Q: The target is YdfB, an uncharacterized Bacillus subtilis N-acetyltransferase. Its N-acetyltransferase domain reads: LVLKRIDEDIISHSTAFNSAYYEEYWNSVSQFASKGFGFAVLHGNHVVSECTSIFLGHNRAEMDIYTLEEYRGLGLAYCVANRFIAFCMENGIVPSWDCDICNNSSIALAAKLGFKTVTEYTIYYSG

The starting antibody Fv reads: VH: QITLKESGPTLVKPTQTLTLTCTFSGFSVDKAVVRLSWIRQPPGKALEWLASIRREDRKYYNPSLKSRLTVTKDTSKNQVVLTMTNMDPVDTATYYCARFFKRAFDYWGQGTLVTVSS VL: DIQMTQSPSSLSTSVGDRVTITCRASQDIDDFLAWYQQKPGKAPKLLIYDADYLQSGVASRFSGSGSGTDFTFTISSLQPEDVATYFCQQQYSGTITFGQGTKLEIK

Folding the sequences together gives this model.
Amino acid sequence: LVLKRIDEDIISHSTAFNSAYYEEYWNSVSQFASKGFGFAVLHGNHVVSECTSIFLGHNRAEMDIYTLEEYRGLGLAYCVANRFIAFCMENGIVPSWDCDICNNSSIALAAKLGFKTVTEYTIYYSG
Amino acid sequence: QITLKESGPTLVKPTQTLTLTCTFSGFSVDKAVVRLSWIRQPPGKALEWLASIRREDRKYYNPSLKSRLTVTKDTSKNQVVLTMTNMDPVDTATYYCARFFKRAFDYWGQGTLVTVSS
Amino acid sequence: DIQMTQSPSSLSTSVGDRVTITCRASQDIDDFLAWYQQKPGKAPKLLIYDADYLQSGVASRFSGSGSGTDFTFTISSLQPEDVATYFCQQQYSGTITFGQGTKLEIK
């Protein structure tokens, strides 16, 4: 298992955060590659867990996370999310996450990562 | 091509239940930071948010109206349905379906005027 | 419950003039504020999100500023097609509220 920054090659091998995904949020893969950031865990050529930015505010980045079902429960989501958060802190960016408060595993992950609730469905990192 | 269109009755009698359908295309309500929302505007008055629905069937309601509101979705038909009980003449308004994305309503339907009168 | 107080309620000015509309939140909402334009008989159109980000396809004469409780919407040089009602909107507290609107007219 290898952790890498998401680039156009990784996007071409992703089933979840694929080219269509980035076109929806960023209008193009190249605009994401230029302005965005994200991190993925690979198993061979397969993208198995991802945490990526879906839009940027002033000093904020909205993140989204996905882990392949057969790879869940291995701490991969925590791994990619931590790397995403570290990148944000290194660059003066505040990560935020549209976390479903009714999903216990997402809530547990958010708490483990240090997020605090600001709205019912949007949480912000506080350290 | 993102579109939203409201459909349903234009005249409702007091105490009846209003059911409105939003048919949408060009996006999925099952994606992060996307909600499909219902908003109304009485003639000459401010907009009032009613309800939203998002992925994993998560629902949000205006607290002052939530006992009267139900929002549901059918993703196979690209439809979201609003039900509002016990209609009153003060509920006369244009009802909009709108997409909430990136903390704002970026696409709106044309709206449908619902008149509540005997 | 976060209340949005918008001023002025109406404004009449000349083509080419600078227009300023303000919106005040009853509590700190960070920059979670949007501005909309609405013409008679039409749905609102999003102009500005996150207080100062211009929506794609919106003319550069429109701008926004502010954070916390006090927000400003500006039209740098009024055009005839800008006659409309303008609304602010917040979504900070998990609910959504709109200002009452400012009707903008040309003398």

How does it sit?

A: All structures and binding effects here are computed, not measured. Numbering runs sequentially along each chain. The heavy-chain loops cover target Tyr25, Ile54 and Phe55 and pair arginines with target Glu62, Asp64 and Asp98. The light-chain loops meet target His58, Arg60 and Tyr124.

Q: Heavy-chain K31R with K102L binds about as well as the start. True or false?

A: False; it is predicted to bind better and becomes the baseline. Heavy-chain Arg31 keeps lysine's contact with target Glu24, adds a salt bridge to it and reaches target Tyr21. Heavy-chain Leu102 stays against target Phe55, trading a hydrogen bond to the target's Tyr25 backbone for contact with Glu62. Neither edit can be credited alone.

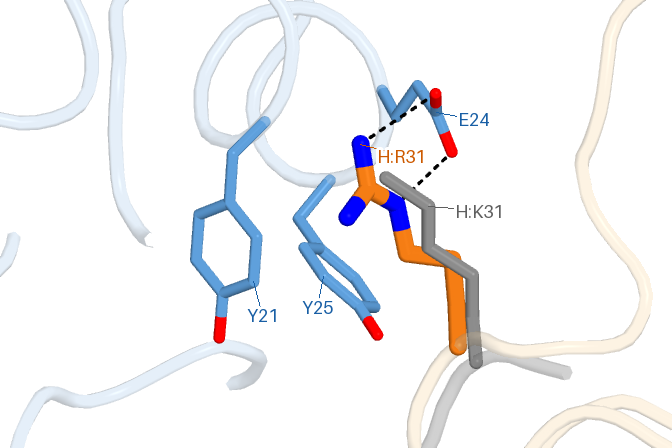
Heavy-chain K31R is shown with target Tyr21, Glu24 and Tyr25, the old side chain gray, the new orange and the target blue. These views use one predicted model apiece and draw its polar contacts as dashes; a bond that most other predictions lack is treated as absent in the text.

Q: Is binding lost with light-chain D31Y?

A: No, predicted binding improves slightly, and the edit stays. Aspartate's salt bridge to target Arg60 gives way to a ring lying against target His58 and Arg60. Light-chain Asp30 takes over the bridge, so the packing may come cheaply.

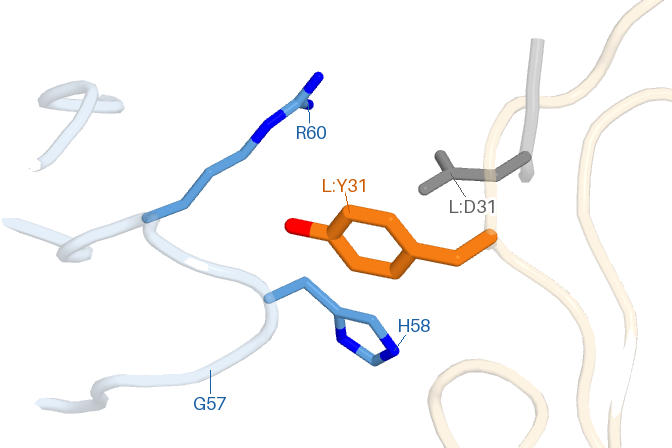
Light-chain D31Y appears beside target Gly57, His58 and Arg60.

Q: Is heavy-chain L102Y worth synthesizing for tighter binding?

A: No, it is predicted to bind slightly worse. Tyrosine touches target Phe55 and Glu62 just as leucine does, while heavy-chain Arg31 loses packing against target Glu24. The extra bulk seems to buy little.

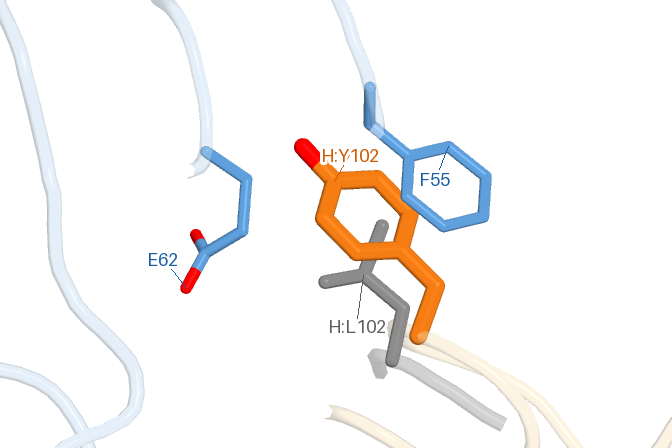
Heavy-chain L102Y appears beside target Phe55 and Glu62.

Q: Light-chain D50H binds about as well as the baseline. True or false?

A: True, as modelled, so aspartate stays. Histidine keeps the backbone hydrogen bond to target His58, touches target Phe55 and hydrogen-bonds to target Glu62. But the antibody shifts and heavy-chain Arg31 loses its bridge to target Glu24, perhaps cancelling those gains.

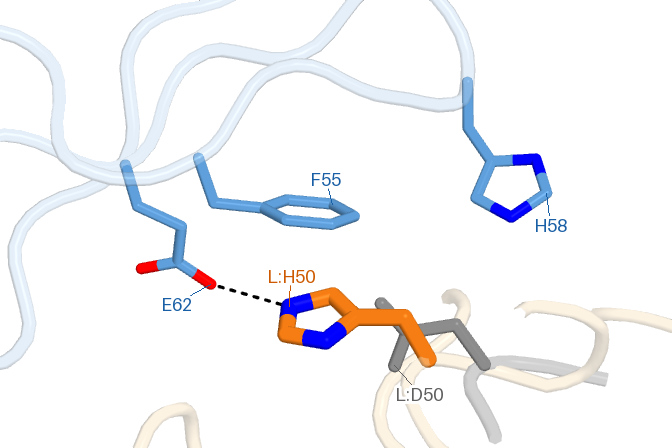
Light-chain D50H appears beside target Phe55, His58 and Glu62.

Q: Is binding lost with heavy-chain R103F plus light-chain F32R?

A: No, predicted binding is about unchanged, and neither is adopted. The salt bridge to target Glu62 passes from heavy-chain Arg103 to light-chain Arg32, which lacks phenylalanine's contact with target Tyr124. Heavy-chain Phe103 rests against target Phe55 and Glu62, and the pose moves.

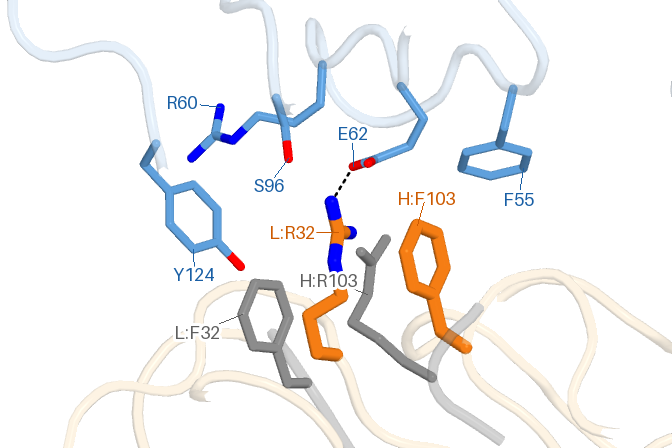
Light-chain F32R and heavy-chain R103F appear with target Phe55, Glu62 and Tyr124.

Q: Is heavy-chain A32H worth making?

A: No, predicted binding worsens. Alanine touches target Asp64, and its backbone hydrogen-bonds to target Tyr25. Histidine instead engages target Glu24 in a shifted pose, and heavy-chain Arg31 loses its bridge there, possibly a poor exchange.

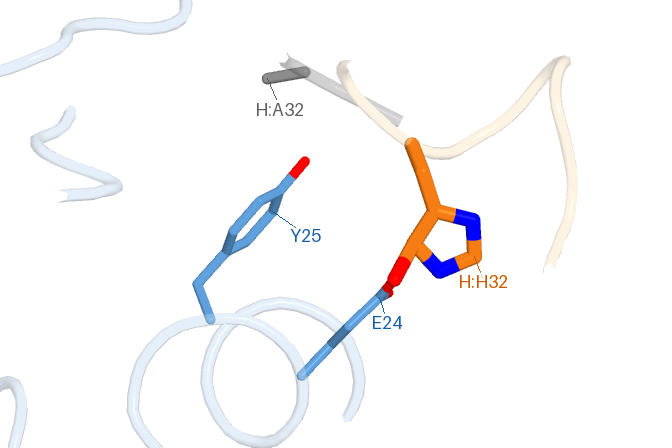
Heavy-chain A32H appears with target Glu24 and Tyr25, the old binder overlaid on the new pose.

Q: Heavy-chain R35A and the baseline bind about equally. True or false?

A: False; the variant is predicted to bind better and is carried forward. Arginine touches target Tyr121, whereas alanine makes no lasting contact. Heavy-chain Arg54 now meets that tyrosine, and heavy-chain Tyr60 hydrogen-bonds to target Asp100, which no longer faces heavy-chain Glu56 closely. Removing a long, charged side chain may let its neighbours settle.

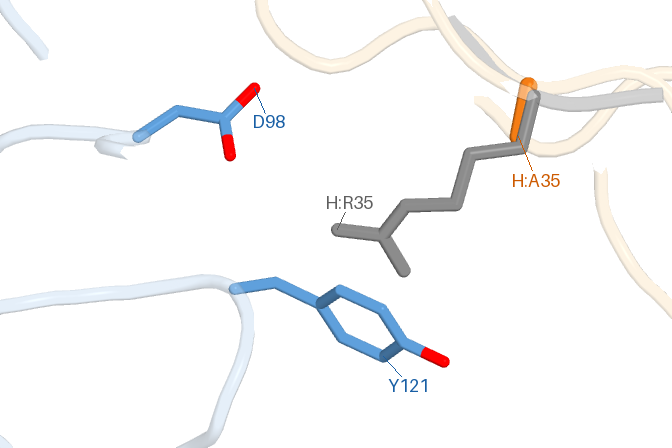
Heavy-chain R35A appears beside target Asp98 and Tyr121.

Q: Is binding lost with heavy-chain A32K?

A: Yes, predicted binding declines. Lysine keeps alanine's contacts and adds others, including a salt bridge to target Glu62. However, the antibody moves and heavy-chain Val33 loses its backbone hydrogen bond to target Asp98. Fitting lysine in may cost more than it returns.

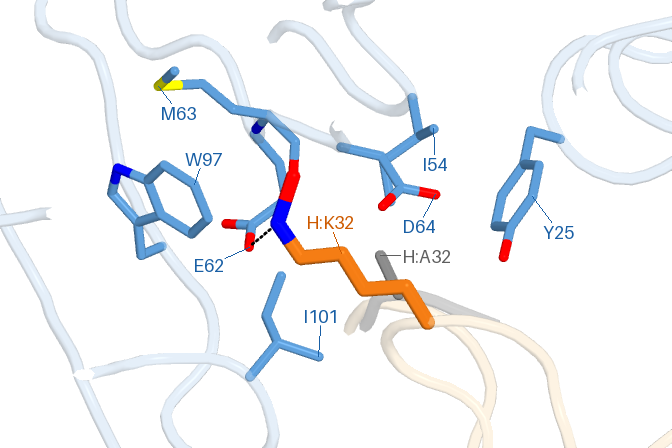
Heavy-chain A32K appears with target Tyr25, Ile54, Glu62, Met63 and Asp64.

Q: Is heavy-chain L102K with light-chain D52S worth synthesizing?

A: Probably not; computed binding looks unchanged. The restored lysine regains its hydrogen bond to the target's Tyr25 backbone, while serine only grazes target His58, which aspartate hydrogen-bonds. The effects could offset each other or both be small.

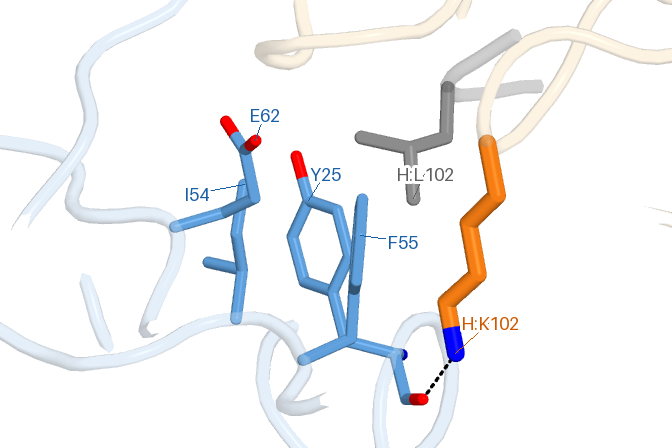
Heavy-chain L102K appears with target Tyr25, Ile54, Phe55 and Glu62.

Q: Light-chain F32R alone roughly matches the baseline. True or false?

A: False; it is predicted to bind far better and joins the baseline. Arginine preserves phenylalanine's packing against target Tyr124, hydrogen-bonds to it and forms a salt bridge with target Glu62. Unlike in the earlier pairing, heavy-chain Arg103 remains, so two arginines share that acid. This may explain the difference, though the baseline has also gained heavy-chain R35A.

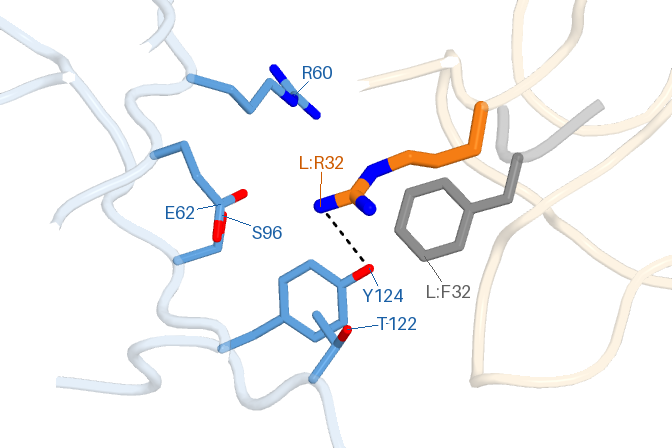
Light-chain F32R appears with target Arg60, Glu62 and Tyr124.

Q: Is binding lost with light-chain R32W?

A: Yes, it is predicted to weaken. Tryptophan keeps both interactions with target Tyr124 and spreads over target Val118, Thr119 and Thr122, but forfeits the bridge to target Glu62. Charge seems to matter more here than contact area.

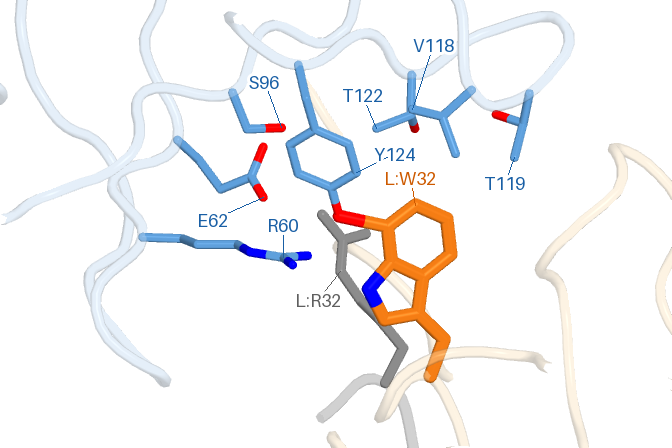
Light-chain R32W appears with target Glu62, Val118, Thr119, Thr122 and Tyr124.

Q: Is light-chain Y31Q worth making for tighter binding?

A: Probably not; predicted binding is similar, so tyrosine stays. Glutamine still touches target His58 but leaves target Arg60, suggesting that the ring is dispensable.

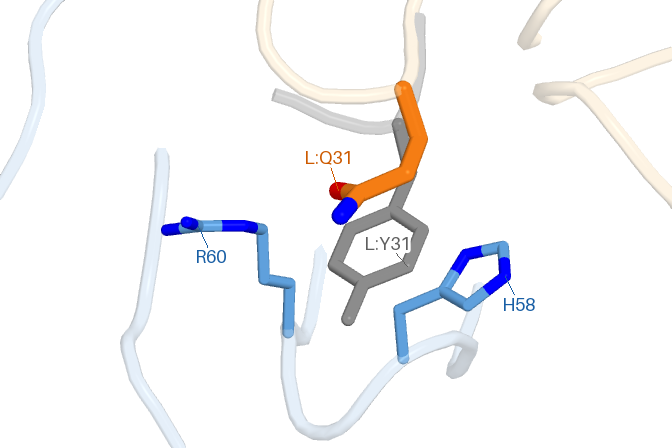
Light-chain Y31Q appears beside target His58 and Arg60.

Q: Heavy-chain L102I binds much like the baseline. True or false?

A: True, by prediction, and leucine stays. Isoleucine retains target Tyr25 and Phe55 while losing target Ile54. Either aliphatic shape appears to suit this hydrophobic patch.

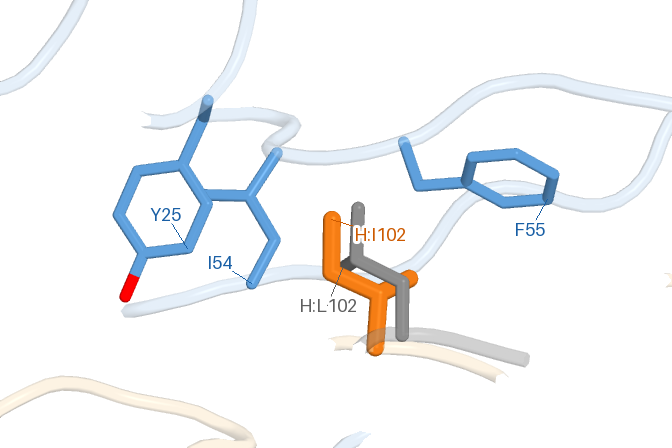
Heavy-chain L102I appears beside target Tyr25, Ile54 and Phe55.

Q: Is binding lost with heavy-chain A32P plus R58G?

A: Yes, modelled binding falls. Proline keeps alanine's contacts and adds packing against target Tyr25 and Ile54. Glycine surrenders arginine's bridge to target Asp98 and its hydrogen bond to the target's Cys99 backbone. Either edit, or both, could be responsible.

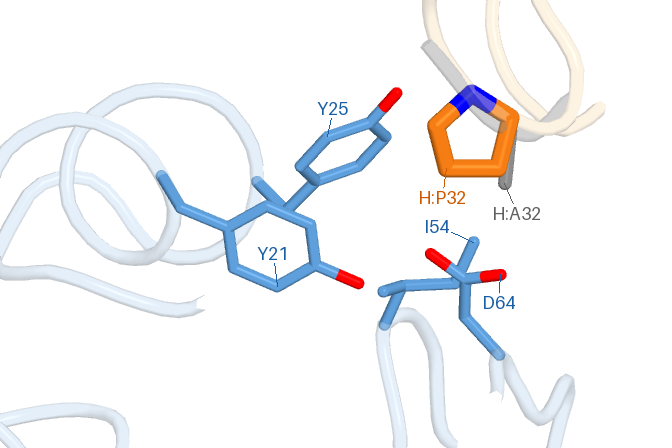
Heavy-chain A32P appears with target Tyr21, Tyr25, Ile54 and Asp64.

Q: Is heavy-chain R58V with R103Y worth synthesizing?

A: Probably not; expected binding is about level. Valine rests against target Asp100 and Cys102, and tyrosine hydrogen-bonds to target Glu62. Both arginines' salt bridges disappear, but heavy-chain Arg54 gains one with target Asp100, which may compensate.

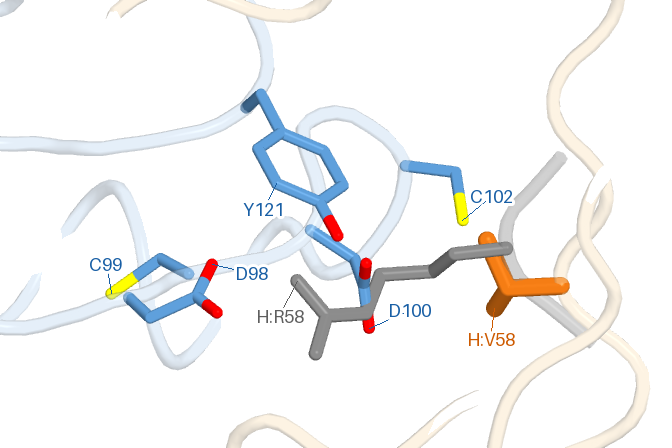
Heavy-chain R58V appears with target Asp98, Asp100 and Cys102.

Q: Heavy-chain R58H and the baseline bind about equally. True or false?

A: True, as computed, so arginine stays. Histidine drops the bridge to target Asp98 but hydrogen-bonds to target Asp100 and touches target Cys102 and Asn103, apparently an even trade.

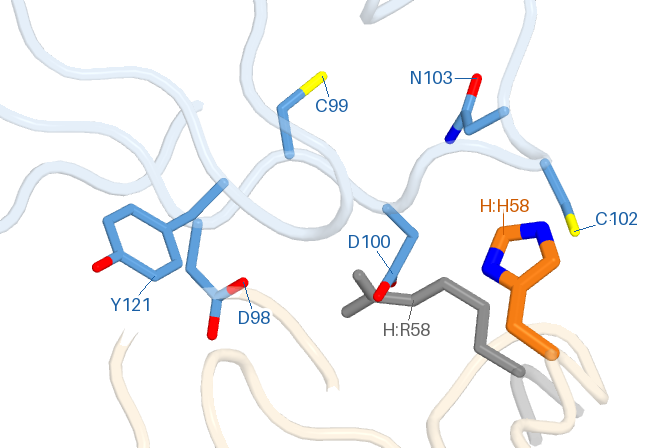
Heavy-chain R58H appears with target Asp98, Asp100, Cys102 and Asn103.

Q: Is binding lost with heavy-chain A32H on the present baseline?

A: No, predicted binding holds without improving, and alanine stays. This time histidine keeps alanine's contacts with target Tyr25 and Asp64, adding hydrogen bonds to target Glu62 and the target's Met63 and Asp98 backbones. Heavy-chain Val33 and Arg54 lose their bonds to target Asp98, perhaps offsetting this.

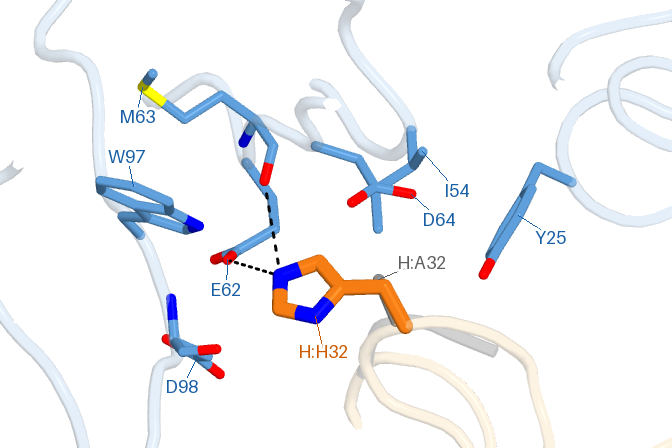
Heavy-chain A32H appears with target Tyr25, Glu62, Met63, Asp64 and Asp98.

Q: Which design comes out best?

A: The one with heavy-chain K31R, R35A and K102L and light-chain D31Y and F32R. It is predicted to bind far better than the start, with a confidently modelled interface. Its sequence is: VH: QITLKESGPTLVKPTQTLTLTCTFSGFSVDRAVVALSWIRQPPGKALEWLASIRREDRKYYNPSLKSRLTVTKDTSKNQVVLTMTNMDPVDTATYYCARFFLRAFDYWGQGTLVTVSS VL: DIQMTQSPSSLSTSVGDRVTITCRASQDIDYRLAWYQQKPGKAPKLLIYDADYLQSGVASRFSGSGSGTDFTFTISSLQPEDVATYFCQQQYSGTITFGQGTKLEIK

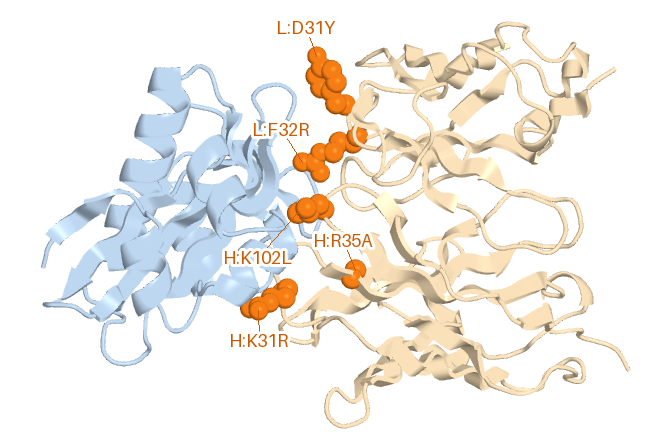
The final complex shows the target in pale blue, the binder in pale orange and the changed side chains as orange spheres.

Q: What does this target want from a binder?

A: The predictions favor positive charge placed against its acids. The clearest case is light-chain Arg32, which joins heavy-chain Arg103 at target Glu62 while holding target Tyr124. Heavy-chain Arg31, Arg54 and Arg55 pair with target Glu24, Asp98 and Asp64, respectively, though none is tested alone.

Leucine or isoleucine suits heavy-chain position 102 beside target Phe55, and lysine seems tolerated. Neutral tyrosine or glutamine suits light-chain position 31 beside target His58, and heavy-chain position 58 accepts histidine as readily as arginine.

The predictions also favor alanine at heavy-chain positions 35 and 32. It beats arginine at the first, and larger residues at best break even at the second. They argue against tryptophan at light-chain position 32, mildly against tyrosine at heavy-chain position 102, and against adding contacts without checking what the neighbours lose.